Client: The target is a DUF1799 domain-containing protein from Delftia. Its site mixes greasy and aromatic side chains, mostly on helices, with acidic and basic ones. How can a nanobody cover the former without stranding the latter away from water?

The target sequence: MQRITAEDYELWPEHALAWNVYLGCGTQWVKTRGFGGPPVWEGLNYAGVEVVMRKYQVPAELESEVFAQLQVLEVETVNLLNR

The starting nanobody: QVQLQESGGGLVQAGGSLRLSCTYSGQIFNLLGMGWFRQAPGKERETVATIIFPADIPQYADAVKGRFTISRDNAKDTVYLEMNSLKPEDTAVYYCASIRLTRSGKLKYNWGQGTQVTVSS

Co-folded model of the target and the binder:
């Protein structure tokens, strides 16, 4: 049985906040769609993301790091969606 | 450390239906989605369907489009695969999997133990 490393399950405070913001942004995904083709997912509507960050009271000193971590989640999700 | 428990497999006649369930628990941090995969004897494991969180956006392999439906009950931490119009070619061990973003920025798949689906002609 392979041991899963601690890094795979480590929880960081700024990542927890970013994850919560990410969960709150489910309606903010943007796609472009032509007739007859599959949609192309582009990412999150950042105006909506800003609202969620404000409503979830993300501390001002953490805003940049939380947003950066949110964008990592965004990029990987876009890659999954556009496969 | 996402724990997965599959159920719902079995023996069914061609044209029949089955519903697979996968309950997930434990650390769901960075859990981007869940999926169903299958492996027939002598074949490689293949994607059947995935559902991408939090918007619950489904994706399907061509072979199952229109016949299978993936869904999530977030209140029960459960993902379902509704399989209709089953064919003998759908016979396989079906695995639930979790898709997580690791600290290093890479995707990691954790697998369930699998549940046998057998479709008789």
């Amino acid at each position: 049985m392979q041991r899963i490393t601690a890094e795979d399950y480590e929880l960081w405070p700024e990542h927890a906040l970013a994850w919560n913001v990410y969960l709150g942004c489910g309606t903010q995904w943007v796609k472009t769609r032509g007739f007859g083709g599959p949609p192309v997912w582009e990412g999150l509507n950042y105006a909506g993301v800003e609202v969620v960050m404000r409503k979830y009271q993300v501390p001002a000193e953490l805003e940049s790091e939380v947003f950066a971590q949110l964008q990592v989640l965004e990029v990987e999700t876009v890659n999954l969606l556009n496969r | 450390q996402v724990q997965l428990q599959e159920s719902g497999g079995g023996l069914v006649q061609a044209g029949g239906s089955l519903r697979l369930s996968c309950t997930y628990s434990g650390q769901i941090f960075n859990l981007l989605g869940m999926g169903w995969f299958r492996q027939a004897p002598g074949k490689e494991r293949e994607t059947v369907a995935t559902i991408i969180f939090p918007a619950d956006i489904p994706q399907y392999a061509d072979a199952v489009k229109g016949r299978f439906t993936i869904s999530r009950d977030n209140a029960k931490d459960t993902v379902y695969l509704e399989m209709n119009s089953l064919k003998p070619e759908d016979t396989a061990v079906y695995y639930c999997a979790s898709i997580r973003l690791t600290r290093s920025g890479k995707l990691k798949y954790n697998w369930g133990q699998g549940t046998q689906v057998t479709v008789s002609s």

Consultant: Every structure and binding effect here is computed, not measured. Numbering runs sequentially along each chain, without an antibody scheme. Mutations are always in the binder, and each mutant is compared with the reference, the best design so far.

Client: In CDR2, Ile52 rests against target Leu80 and Leu81, and Gln59 hydrogen-bonds to their backbone. Would I52L/Q59I strengthen predicted binding?

Consultant: No, it would weaken greatly, with no dependable placement on the target. Isoleucine cannot make glutamine's hydrogen bonds, and leucine branches differently from isoleucine. Either could be responsible.

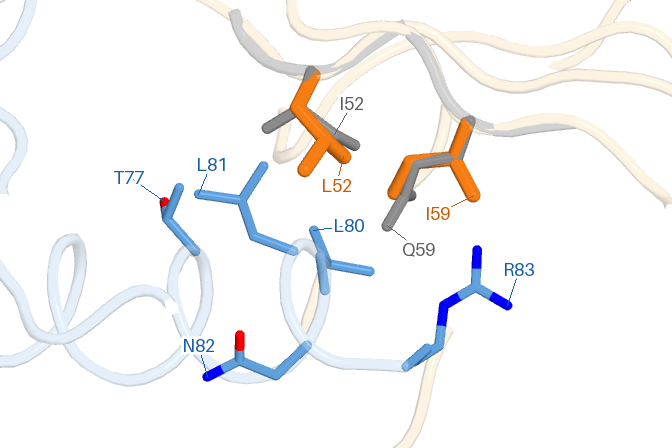
I52L/Q59I overlaid on the earlier pose near target Leu80 and Leu81, with old side chains gray, new ones orange and target residues blue. Each close-up shows one of several predicted models, with close polar atoms joined by dashes; a bond that most other predictions lack is treated as absent in the text.

Client: Leu32 in CDR1 contacts target Tyr22 and Leu80, while Arg100 in CDR3 grazes target Asp8. Where does L32P/R100K stand in the predictions?

Consultant: Far behind the reference, and its position is uncertain. Lysine keeps the charge, so I suspect proline, which shortens a hydrophobic contact and constrains the backbone.

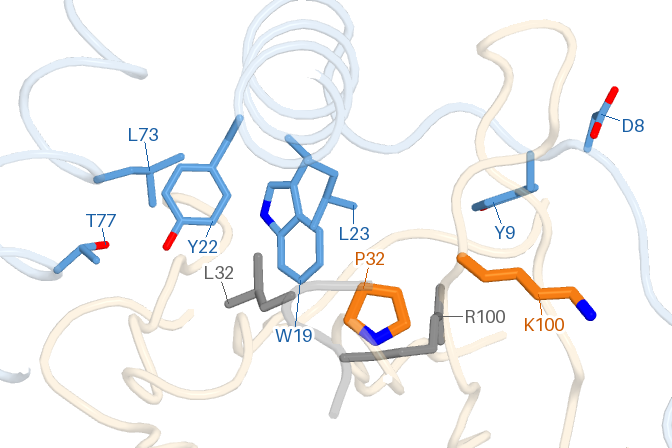
L32P/R100K with target Asp8, Trp19 and Tyr22.

Client: Ile52 touches those two target leucines, and Phe53's backbone hydrogen-bonds to target Tyr22. Is I52L/F53S expected to bind worse?

Consultant: Yes, much worse, with no reliable pose. Serine could make the same backbone bond, so the cause may be the missing ring or the reshaped residue 52.

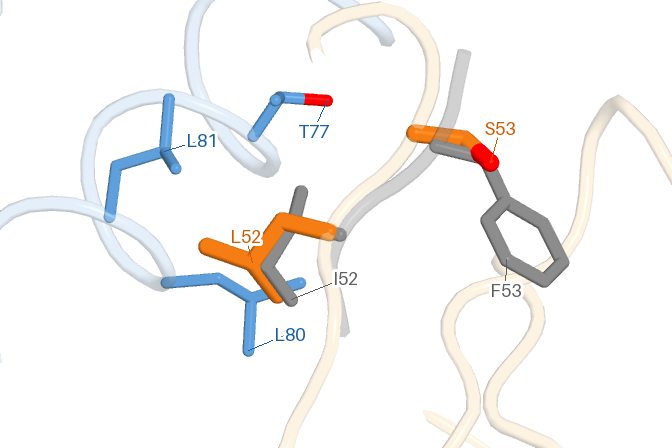
I52L/F53S overlaid on the earlier pose, with target Thr77, Leu80 and Leu81.

Client: Phe29 nestles among target Leu11, His15, Ala16 and Trp19, and Leu31 brushes that tryptophan. Would F29G/L31G tighten modelled binding?

Consultant: No, it would loosen sharply, and no clear complex emerges. Two glycines remove hydrophobic surface and make CDR1 floppier. The well-surrounded phenylalanine is probably the greater loss.

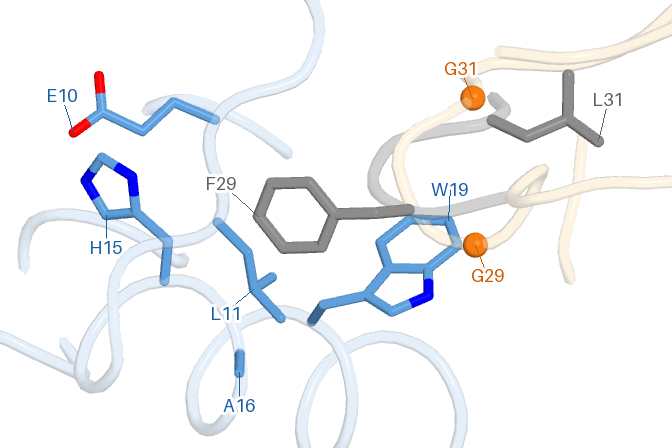
F29G/L31G overlaid on the earlier pose, with target Leu11, His15, Ala16 and Trp19.

Client: Ala55 only just reaches target Gly26. How is A55K predicted to compare?

Consultant: It falls far behind, without a convincing pose. A light contact need not mean spare room: a long, charged lysine may not fit beside this target loop.

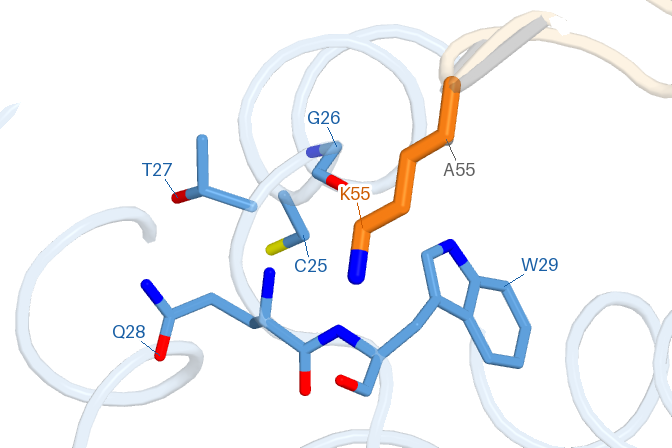
A55K overlaid on the earlier pose, with target Gly26 and Trp29.

Client: Back to Ile52 and Gln59, both at target Leu80 and Leu81. Is computed binding worse with I52F/Q59R?

Consultant: Yes, by a wide margin, and the docking is unresolved. Phenylalanine may crowd the leucines, or arginine may be repelled by target Arg83 nearby.

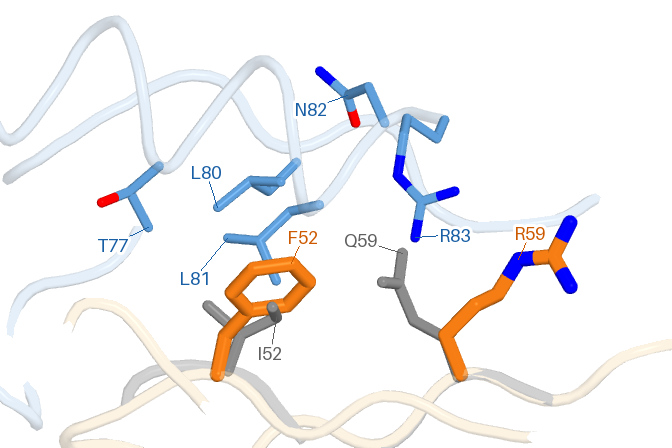
I52F/Q59R overlaid on the earlier pose, with target Leu80, Leu81 and Arg83.

Client: Gln27 lies against target Tyr9. Would Q27Y improve predicted binding?

Consultant: No, it would drop steeply, leaving no trustworthy pose. Two tyrosines could in principle stack, and the contacts do not explain this result.

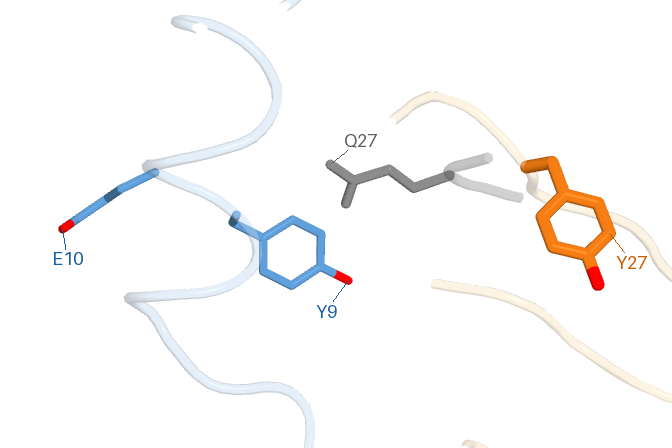
Q27Y with target Tyr9 and Glu10.

Client: In CDR3, Leu101 meets target Val72, Leu73 and Glu76, and Leu107 meets target Leu80. Where do the models put L101F/L107F?

Consultant: Far behind the reference, with no settled arrangement. Both positions stay hydrophobic, so shape is the likely issue: one or both rigid rings may fit this helix poorly.

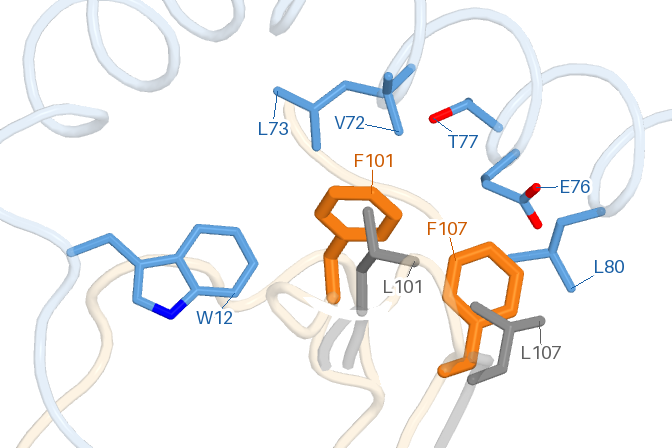
L101F/L107F with target Val72, Leu73, Glu76 and Leu80.

Client: Ile28 and Asn30 both skim target Trp19, and Asn30 also skims target Leu73. Is I28L/N30P a worse binder by prediction?

Consultant: Yes, far worse, and it cannot be placed with confidence. Little direct contact is at stake, so proline may be distorting the loop that presents binder Phe29.

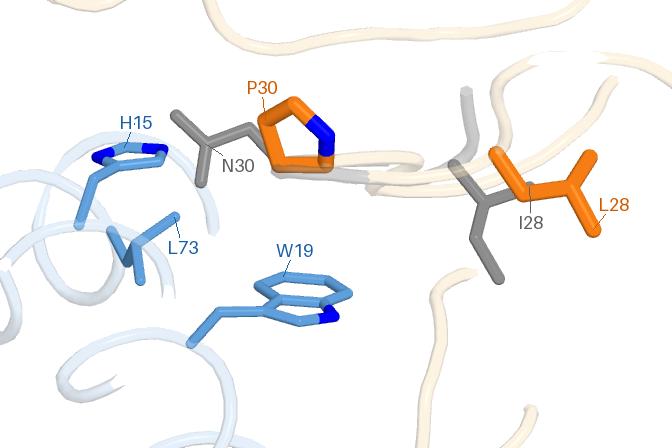
I28L/N30P with target His15, Trp19 and Leu73.

Client: Gly105 in CDR3 has only a faint contact with target Glu76. Would G105N make modelled binding stronger?

Consultant: Yes, much stronger, and this mutant becomes the reference. Asn105 hydrogen-bonds to target Gln69 and leans on target Val72. The pose shifts: binder Asp77, in the framework, gains a salt bridge to target Arg3, while binder Leu101 leaves target Val72 and Glu76. A small amide apparently supplies a polar anchor that glycine cannot, though the shift may contribute too.

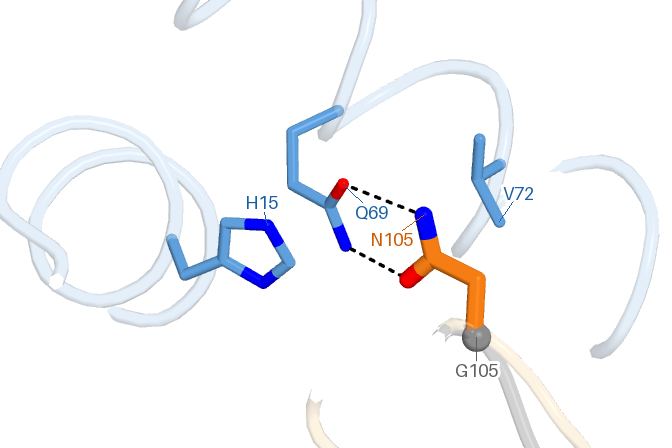
G105N with target His15, Gln69 and Val72.

Client: In this reference, Tyr109 hydrogen-bonds to target Arg83. Where does Y109E stand computationally?

Consultant: Far behind, with no credible pose. Glutamate could pair with arginine, but it is shorter than tyrosine and may not reach. The ring may also support CDR3.

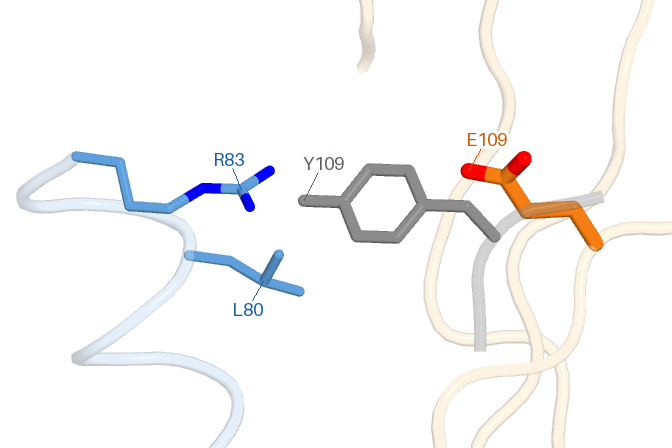
Y109E with target Leu80 and Arg83.

Client: Leu32 now contacts target Trp19, Tyr22 and Leu80, while Leu107 lightly touches target Glu76 and Leu80. Is L32I/L107K expected to be worse?

Consultant: Yes, much worse, and its placement is unclear. Isoleucine's branch near the backbone may spoil the fit, or lysine may sit badly by the target leucine despite the neighboring acid.

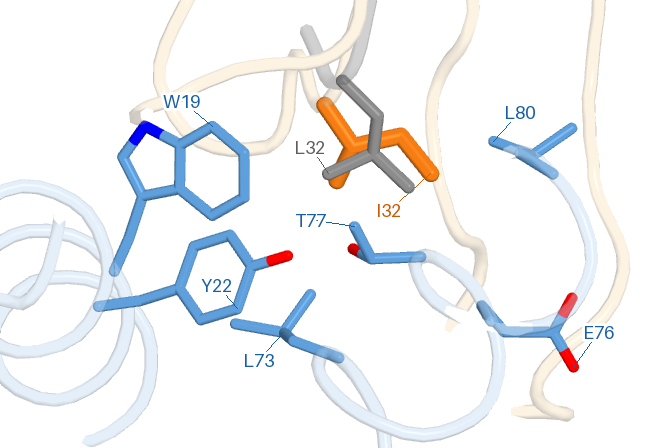
L32I with target Trp19, Tyr22 and Leu80.

Client: Leu31 grazes target Trp19, and Asn105 engages target Gln69 and Val72. Would L31I/N105W raise predicted affinity?

Consultant: No, it would fall a long way, with no well-defined complex. Bulky tryptophan probably cannot reproduce the amide's hydrogen bond, although the change at 31 may share the blame.

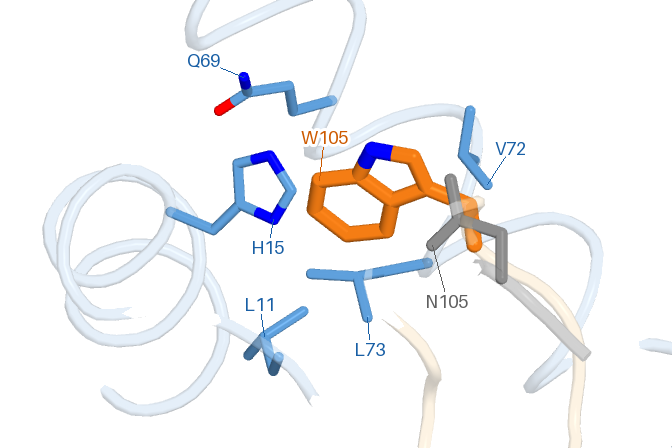
N105W with target His15, Gln69 and Val72.

Client: Ile28 now rests on target Arg3, and Ala55 still brushes target Gly26. Where is I28L/A55G predicted to land?

Consultant: Ahead of the reference, so both mutations carry forward. Leu28 leaves the arginine and merely skims target Trp19, while Gly55 stays lightly against target Gly26. Binder Pro54 gains a backbone hydrogen bond to target Trp29, and binder Ile57 meets that residue too. Binder Leu32 trades target Trp19 for Glu76, and binder Phe53 and Gln59 lose hydrogen bonds to target Tyr22 and Leu80, respectively.

Glycine may let CDR2 settle against the target's strand, consistent with the lysine result, but neither mutation is isolated. Leu28 is evidently tolerated here, which adds suspicion to Pro30 earlier.

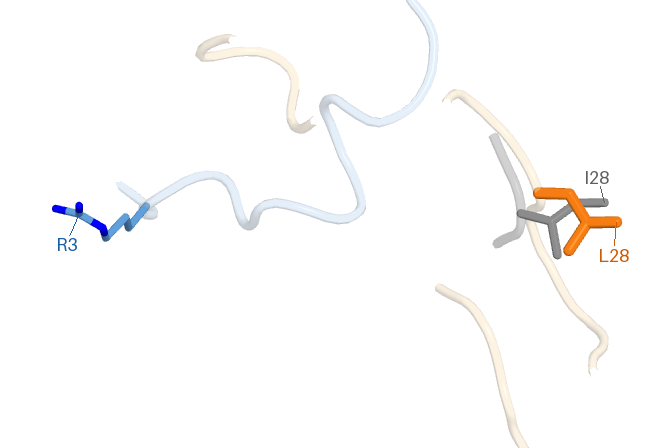
I28L with target Arg3.

Client: Leu28 hardly reaches target Trp19. Pro54 touches target Tyr22, Leu23, Gly26 and Trp29, with that backbone bond. Is L28F/P54A worse in the models?

Consultant: No, it is predicted to bind better and becomes the reference. Phe28 lies against target Arg3, and Ala54 keeps the Tyr22 contact and the bond to Trp29. Binder Leu32 regains target Trp19, while it and binder Leu101 lose contact with target Glu76. An aromatic face suits arginine's flat, charged group, and alanine may relax the loop. Either could explain the gain.

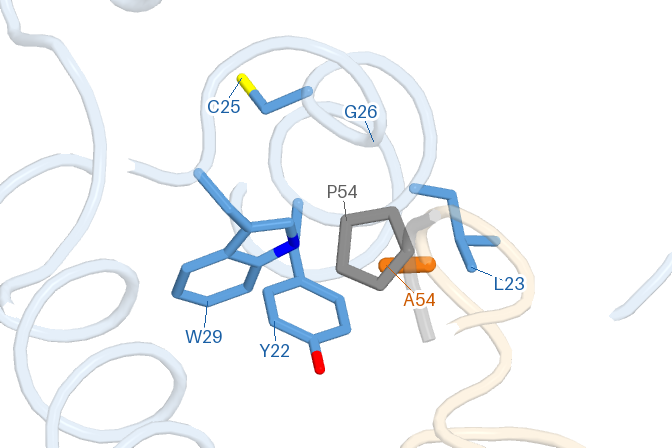
P54A with target Tyr22, Leu23, Gly26 and Trp29.

Client: Met34 has no consistent target contact, while Arg103 forms a salt bridge with target Asp8 and rests on target Trp12. Would M34I/R103S strengthen computed binding?

Consultant: No, it would stay about the same, so the reference stands. Ile34 remains out of contact, and Ser103 touches target Tyr9. Binder Phe28 and Phe29 lose target Arg3 and Asp8, respectively, while binder Leu32 gains target Leu80 and binder Gln59 bonds to target Leu81's backbone. These shifts may cancel, or the salt bridge may be worth little in water.

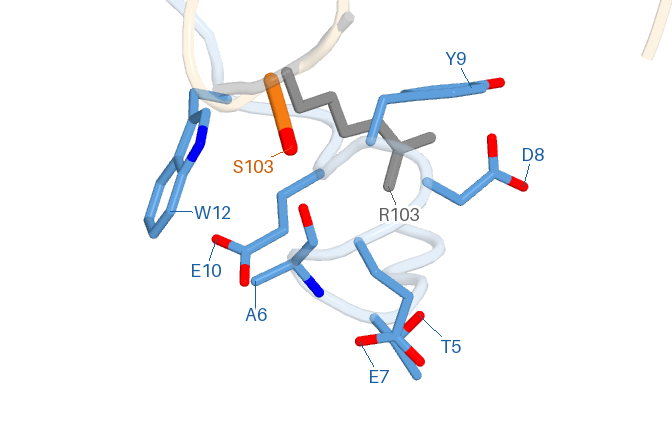
R103S with target Asp8, Tyr9 and Trp12.

Client: Phe28 sits on target Arg3, and Ile52 spans target Thr77, Leu80 and Leu81. Where does F28T/I52V fall in the predictions?

Consultant: Far behind the reference. Thr28 only brushes target Trp19, and Val52 no longer reaches target Leu80. Binder Phe29 loses target Asp8, and binder Arg103 loses both its partners, although binder Leu32 and Leu101 regain target Glu76. Smaller side chains probably loosen two separate patches, but their shares are unknown.

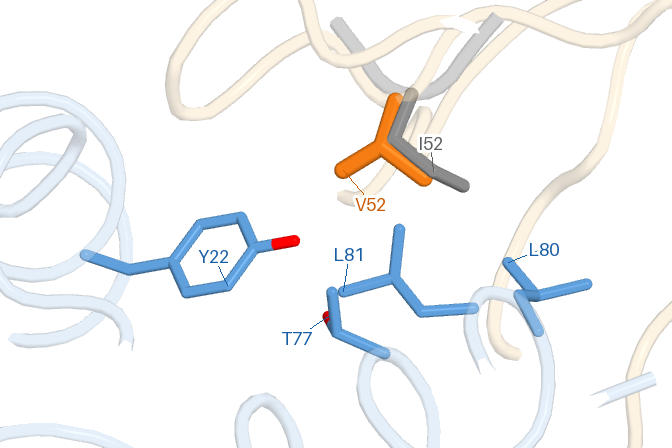
I52V with target Thr77, Leu80 and Leu81.

Client: Which design is best overall?

Consultant: The one carrying I28F/P54A/A55G/G105N. It is predicted to bind far better than the start, with a confidently modelled interface.

Its sequence: QVQLQESGGGLVQAGGSLRLSCTYSGQFFNLLGMGWFRQAPGKERETVATIIFAGDIPQYADAVKGRFTISRDNAKDTVYLEMNSLKPEDTAVYYCASIRLTRSNKLKYNWGQGTQVTVSS

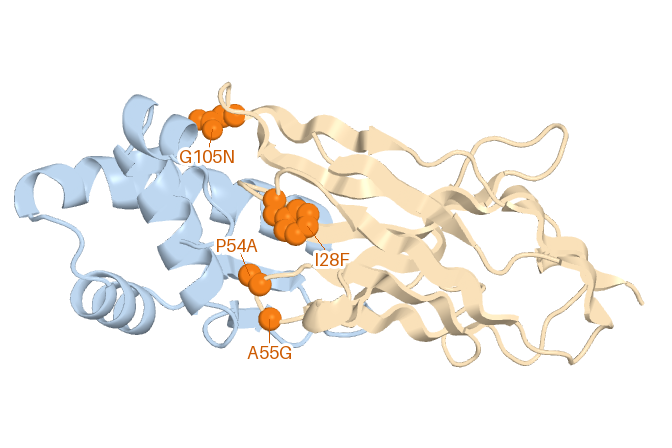
The final complex, with the target pale blue, the binder pale orange and side chains that differ from the start as orange spheres.

Client: What does this target want from a binder?

Consultant: The predictions favor closely fitting hydrophobic side chains. Binder Phe29 and Leu32 cover the region around target Trp19, while binder Ile52, Ile57, Ile99, Leu101 and Leu107 line the target helix from Val72 to Leu81. Small residues at binder positions 54 and 55 suit the approach to target Trp29.

Among polar contacts, the clearest preference is binder Asn105 facing target Gln69, and binder Tyr109 is worth keeping for target Arg83. Target Arg3 takes an aromatic partner in binder Phe28 and polar ones in binder Asn74 and Asp77, despite the like charge of binder Arg72 nearby. The salt bridge from binder Arg103 appears dispensable.

The models disfavor tyrosine at binder position 27, lysine at 55 and glutamate at 109. With less certainty, since these come in pairs, they also argue against prolines in CDR1, removing Phe29's ring, reshaping Ile52, replacing Gln59, and large rings at 101, 105 or 107.